A phenylalanine on a loop marks one side of the binding site on this target, a MutT/NUDIX family NTP pyrophosphohydrolase from Rhizobium. Beside it runs a strand that a binder can pair with, backbone to backbone.

The target sequence is: MHGQAADQVGAICFRVNPDGILEVLLITTRETHRWTIPKGWPIKGLRPHEVAEREAWEEGGIKGKGKKKPYGYYTYLKRLEDNRSIQCVVEVHLLKVKKVRFTFPECRERVLIWLPPTEASSLVPEWELKSLISELHAKFSSGETGK

The starting design is a 64-residue minibinder: MELLAIHAKRIGSILIYSLKLKDPSGRIRKAELIVNGDDPEMMEVAKEVREELDRKFGITFAEV

Predicted complex (target, then binder):
């Protein structure tokens, strides 16, 4: 019963290539082609991490496992049809990528990019989202050294 | 900047541009850009994106 928690759910989809390089997925918005993460409105009957998985699949072709615990939150300004703007709060879940598909529901409407967190952080406009992406590097570095 | 790998590939209608660089500090920089190559509007968006990445990061993708 926390109606102030979030309006939408988003996914930071991450992967590590064989060279040990951490990458995250960004996608373009449909109308203005700005960089963001996969995100969408709550879905009846789905828990937040399941919404994150659904949106990652529909918007980015990602099959993976969403972490149940929220990773963090960010706010963006959403322009409405009547020329008003509202703040929209996004609850962010980490999603560990298992498989990437290049044919997916929105593949004709999105440009996708995989980038390390530092570069990805510089492309998104929201300060909180920049911080969430940048902090992923620190969480992952302790597990990535192999020695 | 040292270019380590550059590749462009098509899978059906999808174009995939890949790049791996080593910057002067020894840090690996990598990008993979994916777009629907059969949609002229999306190809125009992808061109703008490649230009932005070149300006911001010095990332130049191969042509397909």
């Amino acid at each position: 019963m926390h109606g102030q928690a979030a309006d939408q759910v988003g996914a930071i989809c991450f992967r590590v290539n064989p060279d040990g390089i951490l990458e995250v997925l960004l996608i373009t918005t449909r109308e203005t082609h700005r960089w963001t993460i996969p995100k969408g409105w709550p879905i009846k009957g789905l828990r937040p991490h399941e919404v994150a998985e659904r949106e990652a699949w529909e918007e980015g072709g990602i099959k993976g496992k969403g972490k149940k615990k929220p990773y963090g939150y960010y706010t963006y300004l959403k322009r409405l049809e009547d020329n008003r703007s509202i703040q929209c709060v996004v609850e962010v879940h980490l999603l560990k990528v298992k498989k990437v598909r290049f044919t997916f529901p929105e593949c004709r409407e999105r440009v996708l990019i995989w980038l390390p967190p530092t570069e990805a952080s510089s492309l998104v406009p929201e300060w909180e989202l920049k911080s969430l992406i940048s902090e992923l590097h620190a969480k992952f570095s302790s597990g990535e050294t192999g020695k | 900047m040292e270019l380590l790998a550059i590749h462009a590939k098509r899978i059906g209608s999808i174009l995939i541009y890949s790049l791996k660089l080593k910057d002067p500090s020894g840090r690996i920089r990598k990008a993979e850009l994916i777009v629907n190559g059969d949609d002229p509007e999306m190809m125009e968006v992808a061109k703008e994106v490649r230009e932005e990445l070149d300006r911001k990061f010095g990332i130049t993708f191969a042509e397909v």

All structures and binding outcomes here are computed, and none is measured.

That phenylalanine, Phe102, meets the binder's Ile11, Ile14, Ile16 and Ile34. The binder's third strand pairs with target Leu112 and Trp114, while its helix reaches from target Glu109 to Leu123. Each trial mutates the template, the best design so far.

## Trial 1: Strand and helix

Leu33Pro/Val45Ile/Phe57Leu replaces residues that touch target Val111 and Ile113, His33 and Val111, and Glu119, Ser122 and Leu123, respectively. Is the variant expected to keep, gain or lose binding?

It is expected to lose a great deal, and no reliable pose emerges. Proline suits strands poorly and may distort the pairing, though the other mutations could contribute.

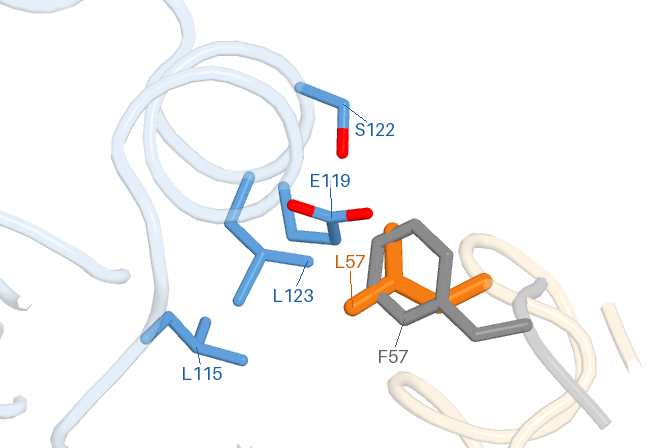
Phe57Leu near target Glu119, Ser122 and Leu123, with the old side chain gray, the new one orange and target residues blue. Each close-up shows one of several predicted models, with close polar atoms joined by dashes; the description keeps to bonds found in a majority of the models.

## Trial 2: Asparagine in the strand

Binder Glu32 forms a salt bridge with target Arg15, Leu33 rests on Val111 and Ile113, and Ala46 grazes Val111. Is Glu32Ile/Leu33Asn/Ala46Tyr modelled as a worse binder than the template?

Yes, it is predicted to bind far worse, and its placement is uncertain. Polar asparagine plausibly suits the greasy patch poorly, and tyrosine may crowd it.

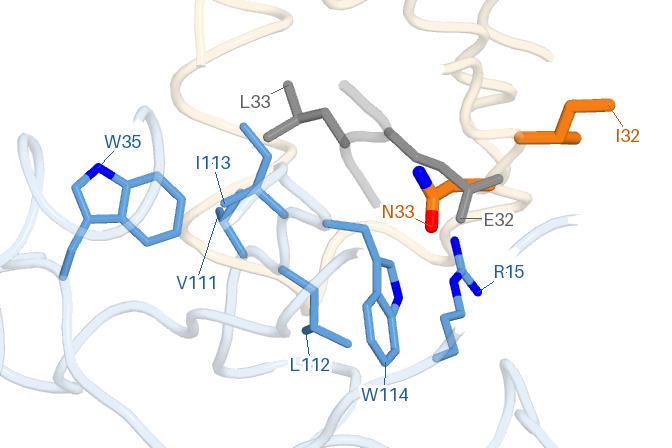
Glu32Ile/Leu33Asn laid onto the template's pose, near target Arg15, Val111 and Ile113.

## Trial 3: Shorter side chains

Leu33Val/Leu53Val shortens two leucines that touch target Ile113, with Leu53 also reaching target Leu123. Would the variant be expected to bind less well than the template?

Yes, it is predicted to bind more weakly, with no dependable pose. Valine is still hydrophobic, so lost reach may be the cause.

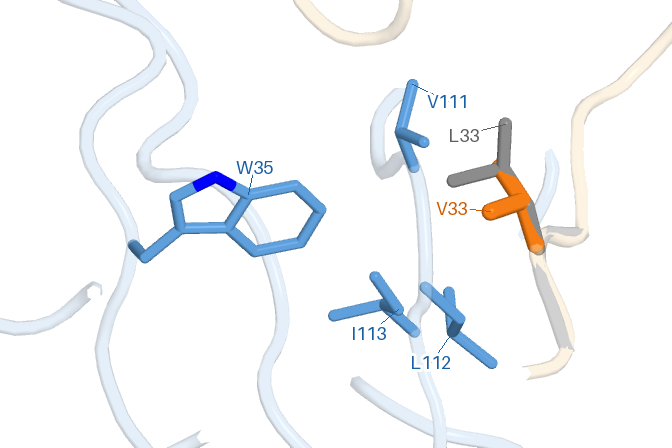
Leu33Val beside target Trp35, Val111 and Ile113.

## Trial 4: Rings and a methionine

Glu32His/Leu33Met/Val49Phe changes the binder's partners for target Arg15, the Val111 and Ile113 patch, and Trp35. Could it boost predicted binding?

No, predicted binding drops sharply. No trustworthy pose shows why, though phenylalanine may be too bulky or methionine a poor substitute for leucine.

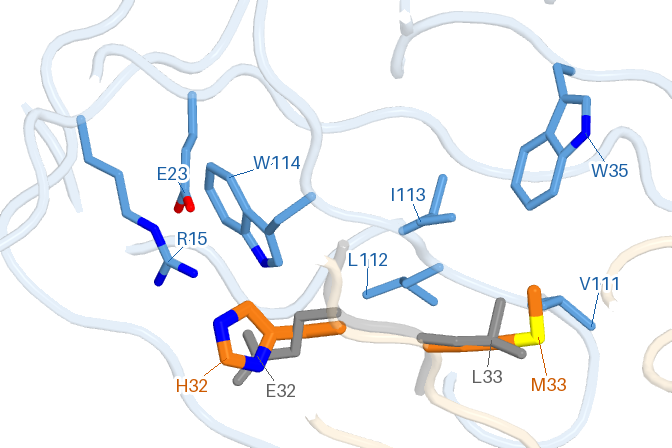
Glu32His/Leu33Met near target Arg15, Ile113 and Trp114.

## Trial 5: Branching in the strand

Glu32Val/Leu33Ile/Val45Ser alters the same strand pair, plus the valine against target His33 and Val111. Does it reduce computed binding?

Yes, predicted binding falls steeply, leaving no clear pose. Serine offers less hydrophobic surface, and isoleucine branches differently from leucine. Every trial so far replaces Leu33, which implicates it without isolating it.

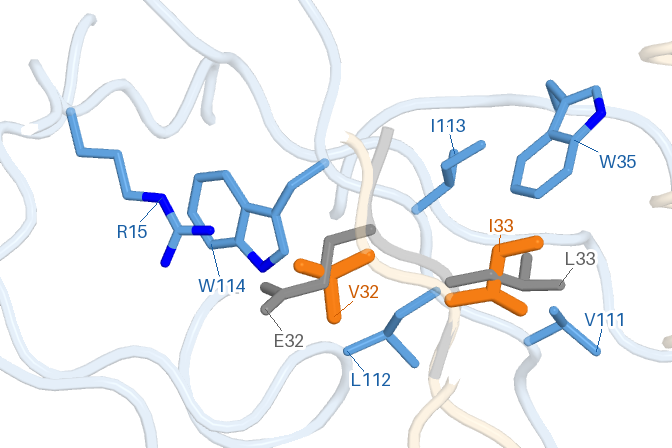
Glu32Val/Leu33Ile near target Arg15, Val111 and Ile113.

## Trial 6: A larger ring

Binder Lys47 has no lasting target contact, while Phe57 lies against target Glu119, Ser122 and Leu123. Is Lys47Glu/Phe57Trp expected to keep, gain or lose binding?

It is predicted to gain, and becomes the template. Trp57 touches target Leu115 and Glu119, while Glu47 has no steady partner, so the larger ring is the likelier cause. Elsewhere some packing is lost, but binder Lys30 pairs with target Asp19 and binder Glu52 hydrogen bonds to target Trp35.

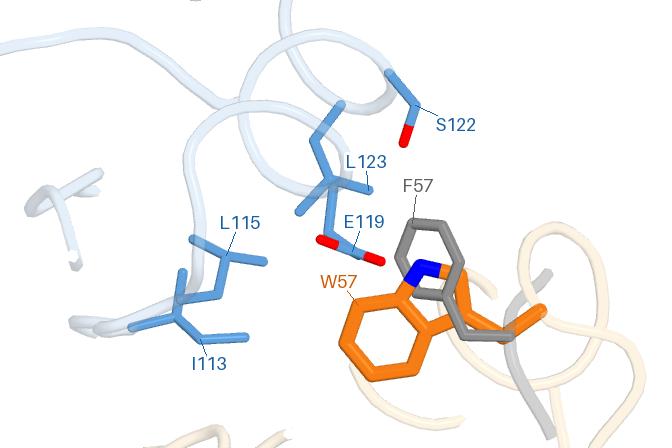
Phe57Trp among target Leu115, Glu119 and Leu123.

## Trial 7: Arginine to leucine

Arg29Leu/Thr60Asp replaces an arginine that touches target Pro116 and forms a salt bridge with Glu119, and a threonine with no steady contact. Is the result modelled as a worse binder?

No, it is predicted to bind better, and both mutations carry forward. Leu29 lies against target Pro116 and Glu119, and binder Arg27 takes over the salt bridge. The design may thus gain a nonpolar partner for proline while keeping its charge pair.

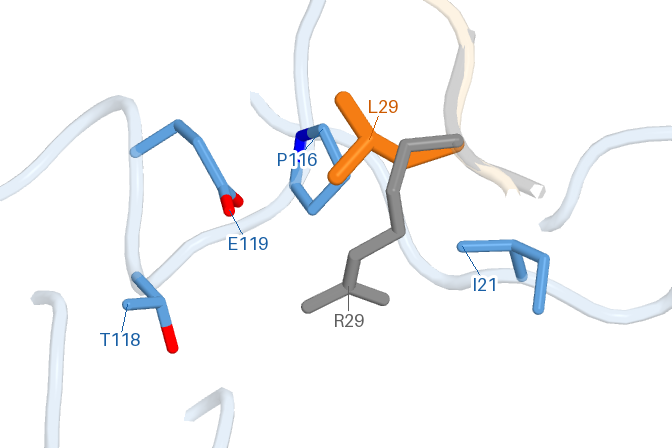
Arg29Leu beside target Pro116 and Glu119.

## Trial 8: Glutamines by the loop

Binder Leu33 now touches target Trp35, Val111 and Ile113. Asn36 meets target Arg108, and Met42 spans the loop from there to Arg110. Would Leu33Phe/Asn36Gln/Met42Gln be expected to bind less well?

Yes, it is expected to bind more weakly. Gln36 touches target Cys107 and Arg108, and Gln42 hydrogen bonds to that loop's backbone, but Phe33 retains only Ile113. The new polar contacts may not repay the lost packing.

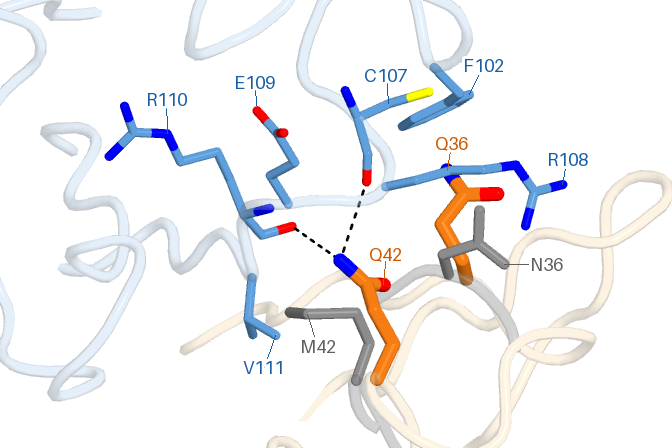
Asn36Gln/Met42Gln beside target Cys107, Arg108 and Arg110.

## Trial 9: A charge reversal

Glu32Arg/Glu52Asp/Leu53Phe changes the partners of target Arg15, Trp35 and Leu123, respectively. Could it boost computed binding?

No, predicted binding stays level, and the template stands. Arg32 sits near the like charge of target Arg15 but keeps its backbone bond to Trp114. Asp52 loses the hydrogen bond, while Phe53 adds target Ile113, perhaps compensating.

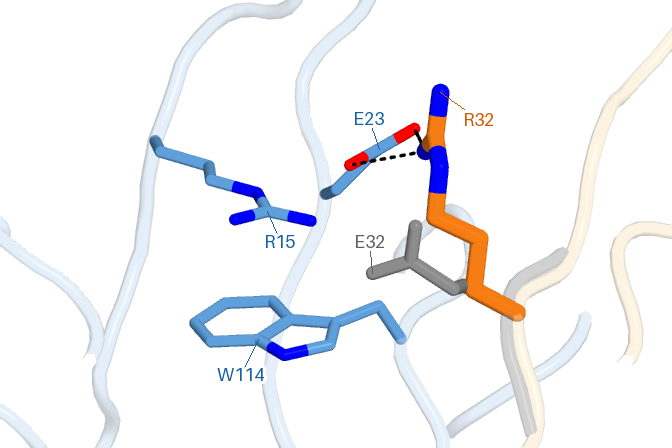
Glu32Arg near target Arg15, Glu23 and Trp114.

## Trial 10: Trading acid and amide

Binder Asn36 rests on target Arg108, Asp39 only brushes it, and Arg50 has no steady contact. Does Asn36Asp/Asp39Asn/Arg50Lys reduce modelled binding?

No, predicted binding increases, making this the template. Asp36 stays against target Arg108, Asn39 hydrogen bonds to its backbone, and Lys50 remains unengaged. The swap plausibly helps by putting negative charge beside the arginine and supplying an amide that can donate a hydrogen bond.

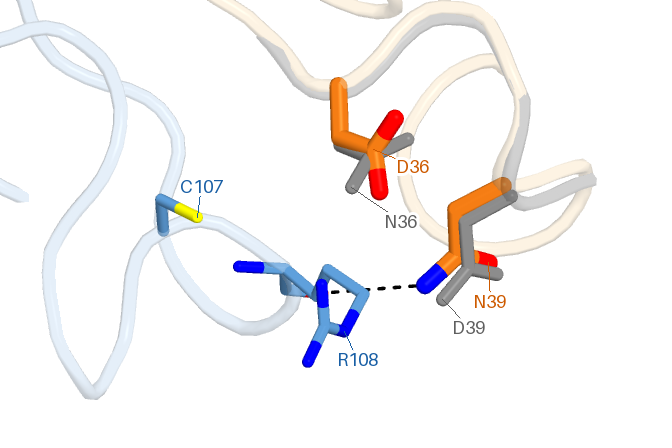
Asn36Asp/Asp39Asn beside target Cys107 and Arg108.

## Trial 11: One extra carbon

Ala5Glu/Val49Ile changes an alanine with no steady contact and the valine against target Trp35. Is it expected to keep, gain or lose binding?

It is expected to keep it, and is not adopted. Ile49 reaches target Val111 as well as Trp35, without evident benefit here.

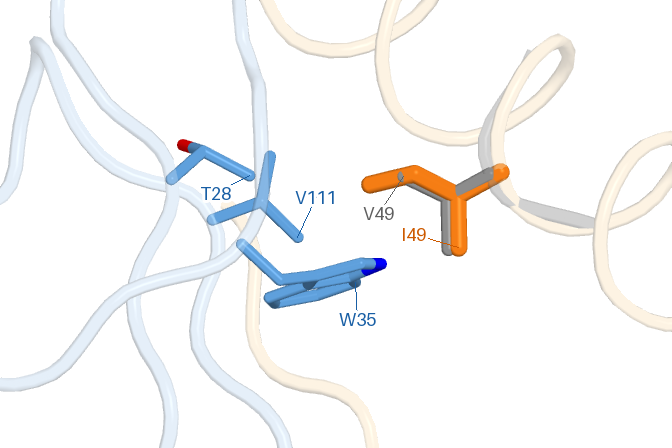
Val49Ile near target Thr28, Trp35 and Val111.

## Trial 12: Around the helix end

Binder Trp57 now touches target Leu115, Glu119 and Leu123, while Leu21 and Ile59 have no lasting contacts. Is Leu21Met/Trp57Phe/Ile59Gly modelled as a worse binder?

Yes, it is predicted to bind worse. Phe57 no longer reaches target Leu115, but glycine could also loosen the binder's own fold.

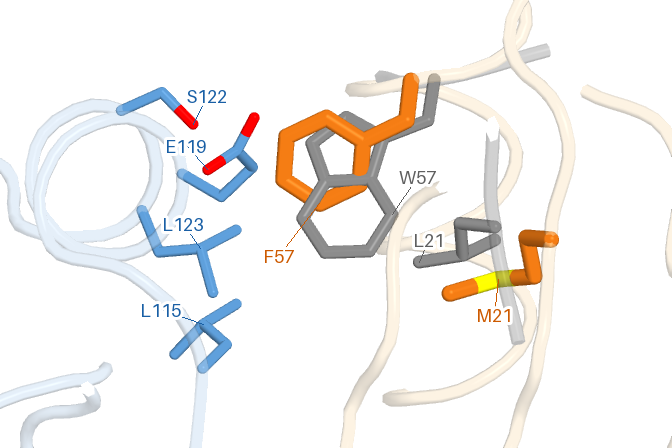
Leu21Met/Trp57Phe with target Leu115, Glu119 and Leu123.

## Trial 13: Charges and a ring

Lys9Glu/Glu32Gln/Trp57Phe changes a lysine without steady contacts, the acid paired with target Arg15, and the same tryptophan. Would this variant be expected to bind less well?

No, comparable binding is predicted, and the template stays. Gln32 hydrogen bonds to target Arg15 and leans on Trp114. Phe57 again misses target Leu115, suggesting that this alone does not explain the previous decline.

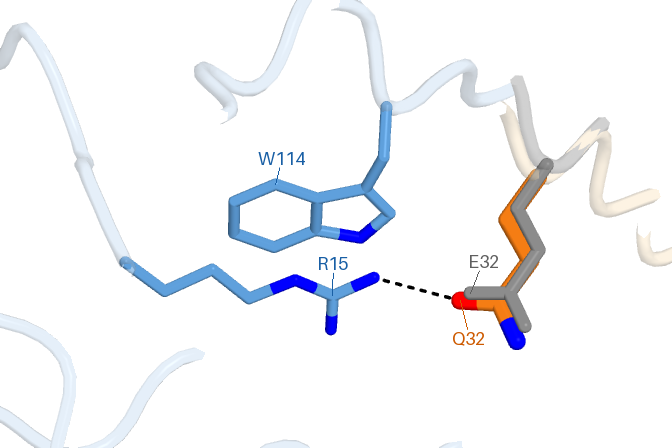
Glu32Gln beside target Arg15 and Trp114.

## Trial 14: Two small enlargements

Ser18Thr/Val49Ile enlarges a serine without a target partner and the valine on target Trp35. Could it boost predicted binding?

No, computed binding stays level, and neither mutation is kept. Ile49 again adds target Val111, while Thr18 finds no steady contact.

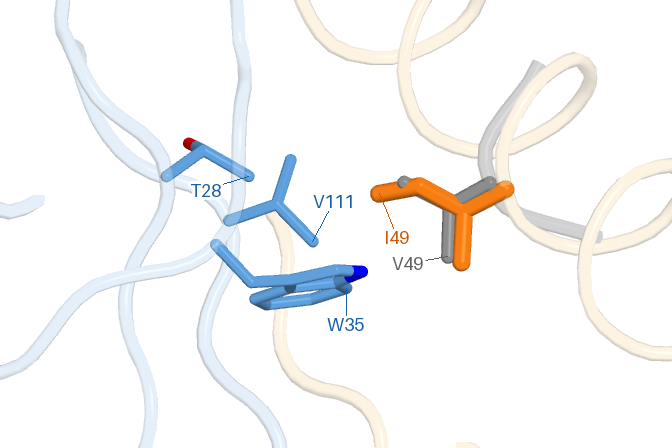
Val49Ile with target Thr28, Trp35 and Val111.

## Trial 15: Across the site

Binder Ile16 touches target Phe102, Glu32 pairs with target Arg15, and Lys56 meets target Leu123 and the Ser122 backbone. Does Ile16Val/Glu32Tyr/Lys56Leu reduce computed binding?

No, predicted binding holds, and the template is unchanged. Val16 and Leu56 keep their packing partners, and Tyr32 lies against target Trp114 with its backbone bond intact. The lost salt bridge and hydrogen bond appear replaceable.

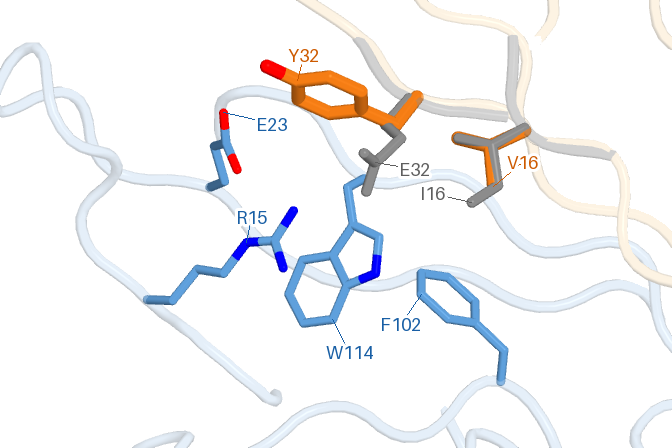
Ile16Val/Glu32Tyr near target Arg15, Phe102 and Trp114.

## Trial 16: Neutral polar side chains

Ile14Thr/Glu32Gln alters partners of target Phe102 and Arg15. Is it expected to keep, gain or lose binding?

It is predicted to keep it, leaving the template in place. Thr14 still touches Phe102, perhaps through its methyl group, and Gln32 hydrogen bonds to Arg15.

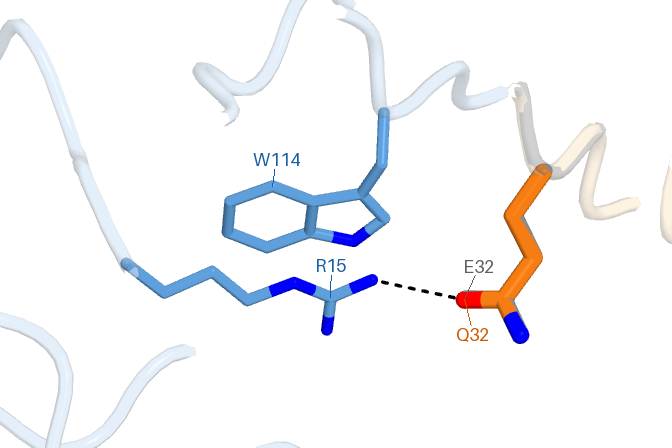
Glu32Gln with target Arg15 and Trp114.

## Trial 17: Sheet and helix

Binder His7 and Leu19 have no steady target contacts, and Val49 rests on target Trp35. Is His7Lys/Leu19Ile/Val49Ile modelled as a worse binder than the template?

No, it is predicted to bind better, and is adopted. Ile49 adds target Val111, and binder Leu53 shifts from target Leu123 to Ile113. Earlier Val49Ile variants stay level, so Lys7 or Ile19 may help indirectly. Neither steadily touches the target, and the contacts leave the gain unexplained.

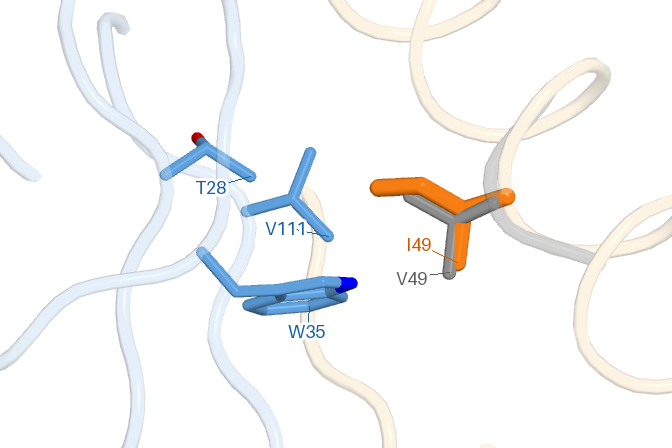
Val49Ile beside target Thr28, Trp35 and Val111.

## What this target wants

The best design carries His7Lys/Leu19Ile/Arg29Leu/Asn36Asp/Asp39Asn/Lys47Glu/Val49Ile/Arg50Lys/Phe57Trp/Thr60Asp. It has a confidently modelled interface and is predicted to bind far better than the start.

Its sequence is: MELLAIKAKRIGSILIYSIKLKDPSGRILKAELIVDGDNPEMMEVAEEIKEELDRKWGIDFAEV

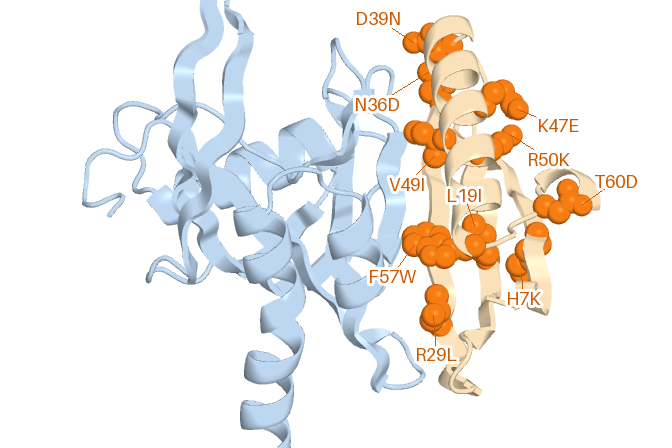
The final complex, with the target pale blue, the binder pale orange and side chains that differ from the start as orange spheres.

The predictions favor a binder strand whose positions 32 and 34 pair with the backbone of target Trp114 and Leu112, with leucine between them covering target Val111 and Ile113. Every variant replacing Leu33 fares worse, although each has other mutations too. Position 32 is more forgiving, accepting glutamine, tyrosine and even arginine in the combinations tried.

Around that strand, they favor branched, mostly nonpolar side chains at binder positions 11, 14, 16 and 34 against target Phe102. A hydrophobic helix face at 45, 49 and 53 covers target Trp35, Val111 and Ile113, followed by an aromatic ring at 57, tryptophan in the best design.

At the edges, the favored design sets Leu29 on target Pro116, Arg27 by target Glu119, and Asp36 in a salt bridge with target Arg108, whose backbone bonds to Asn39. The predictions argue against combinations that put proline in the pairing strand, or shrink the central hydrophobic side chains or make them polar.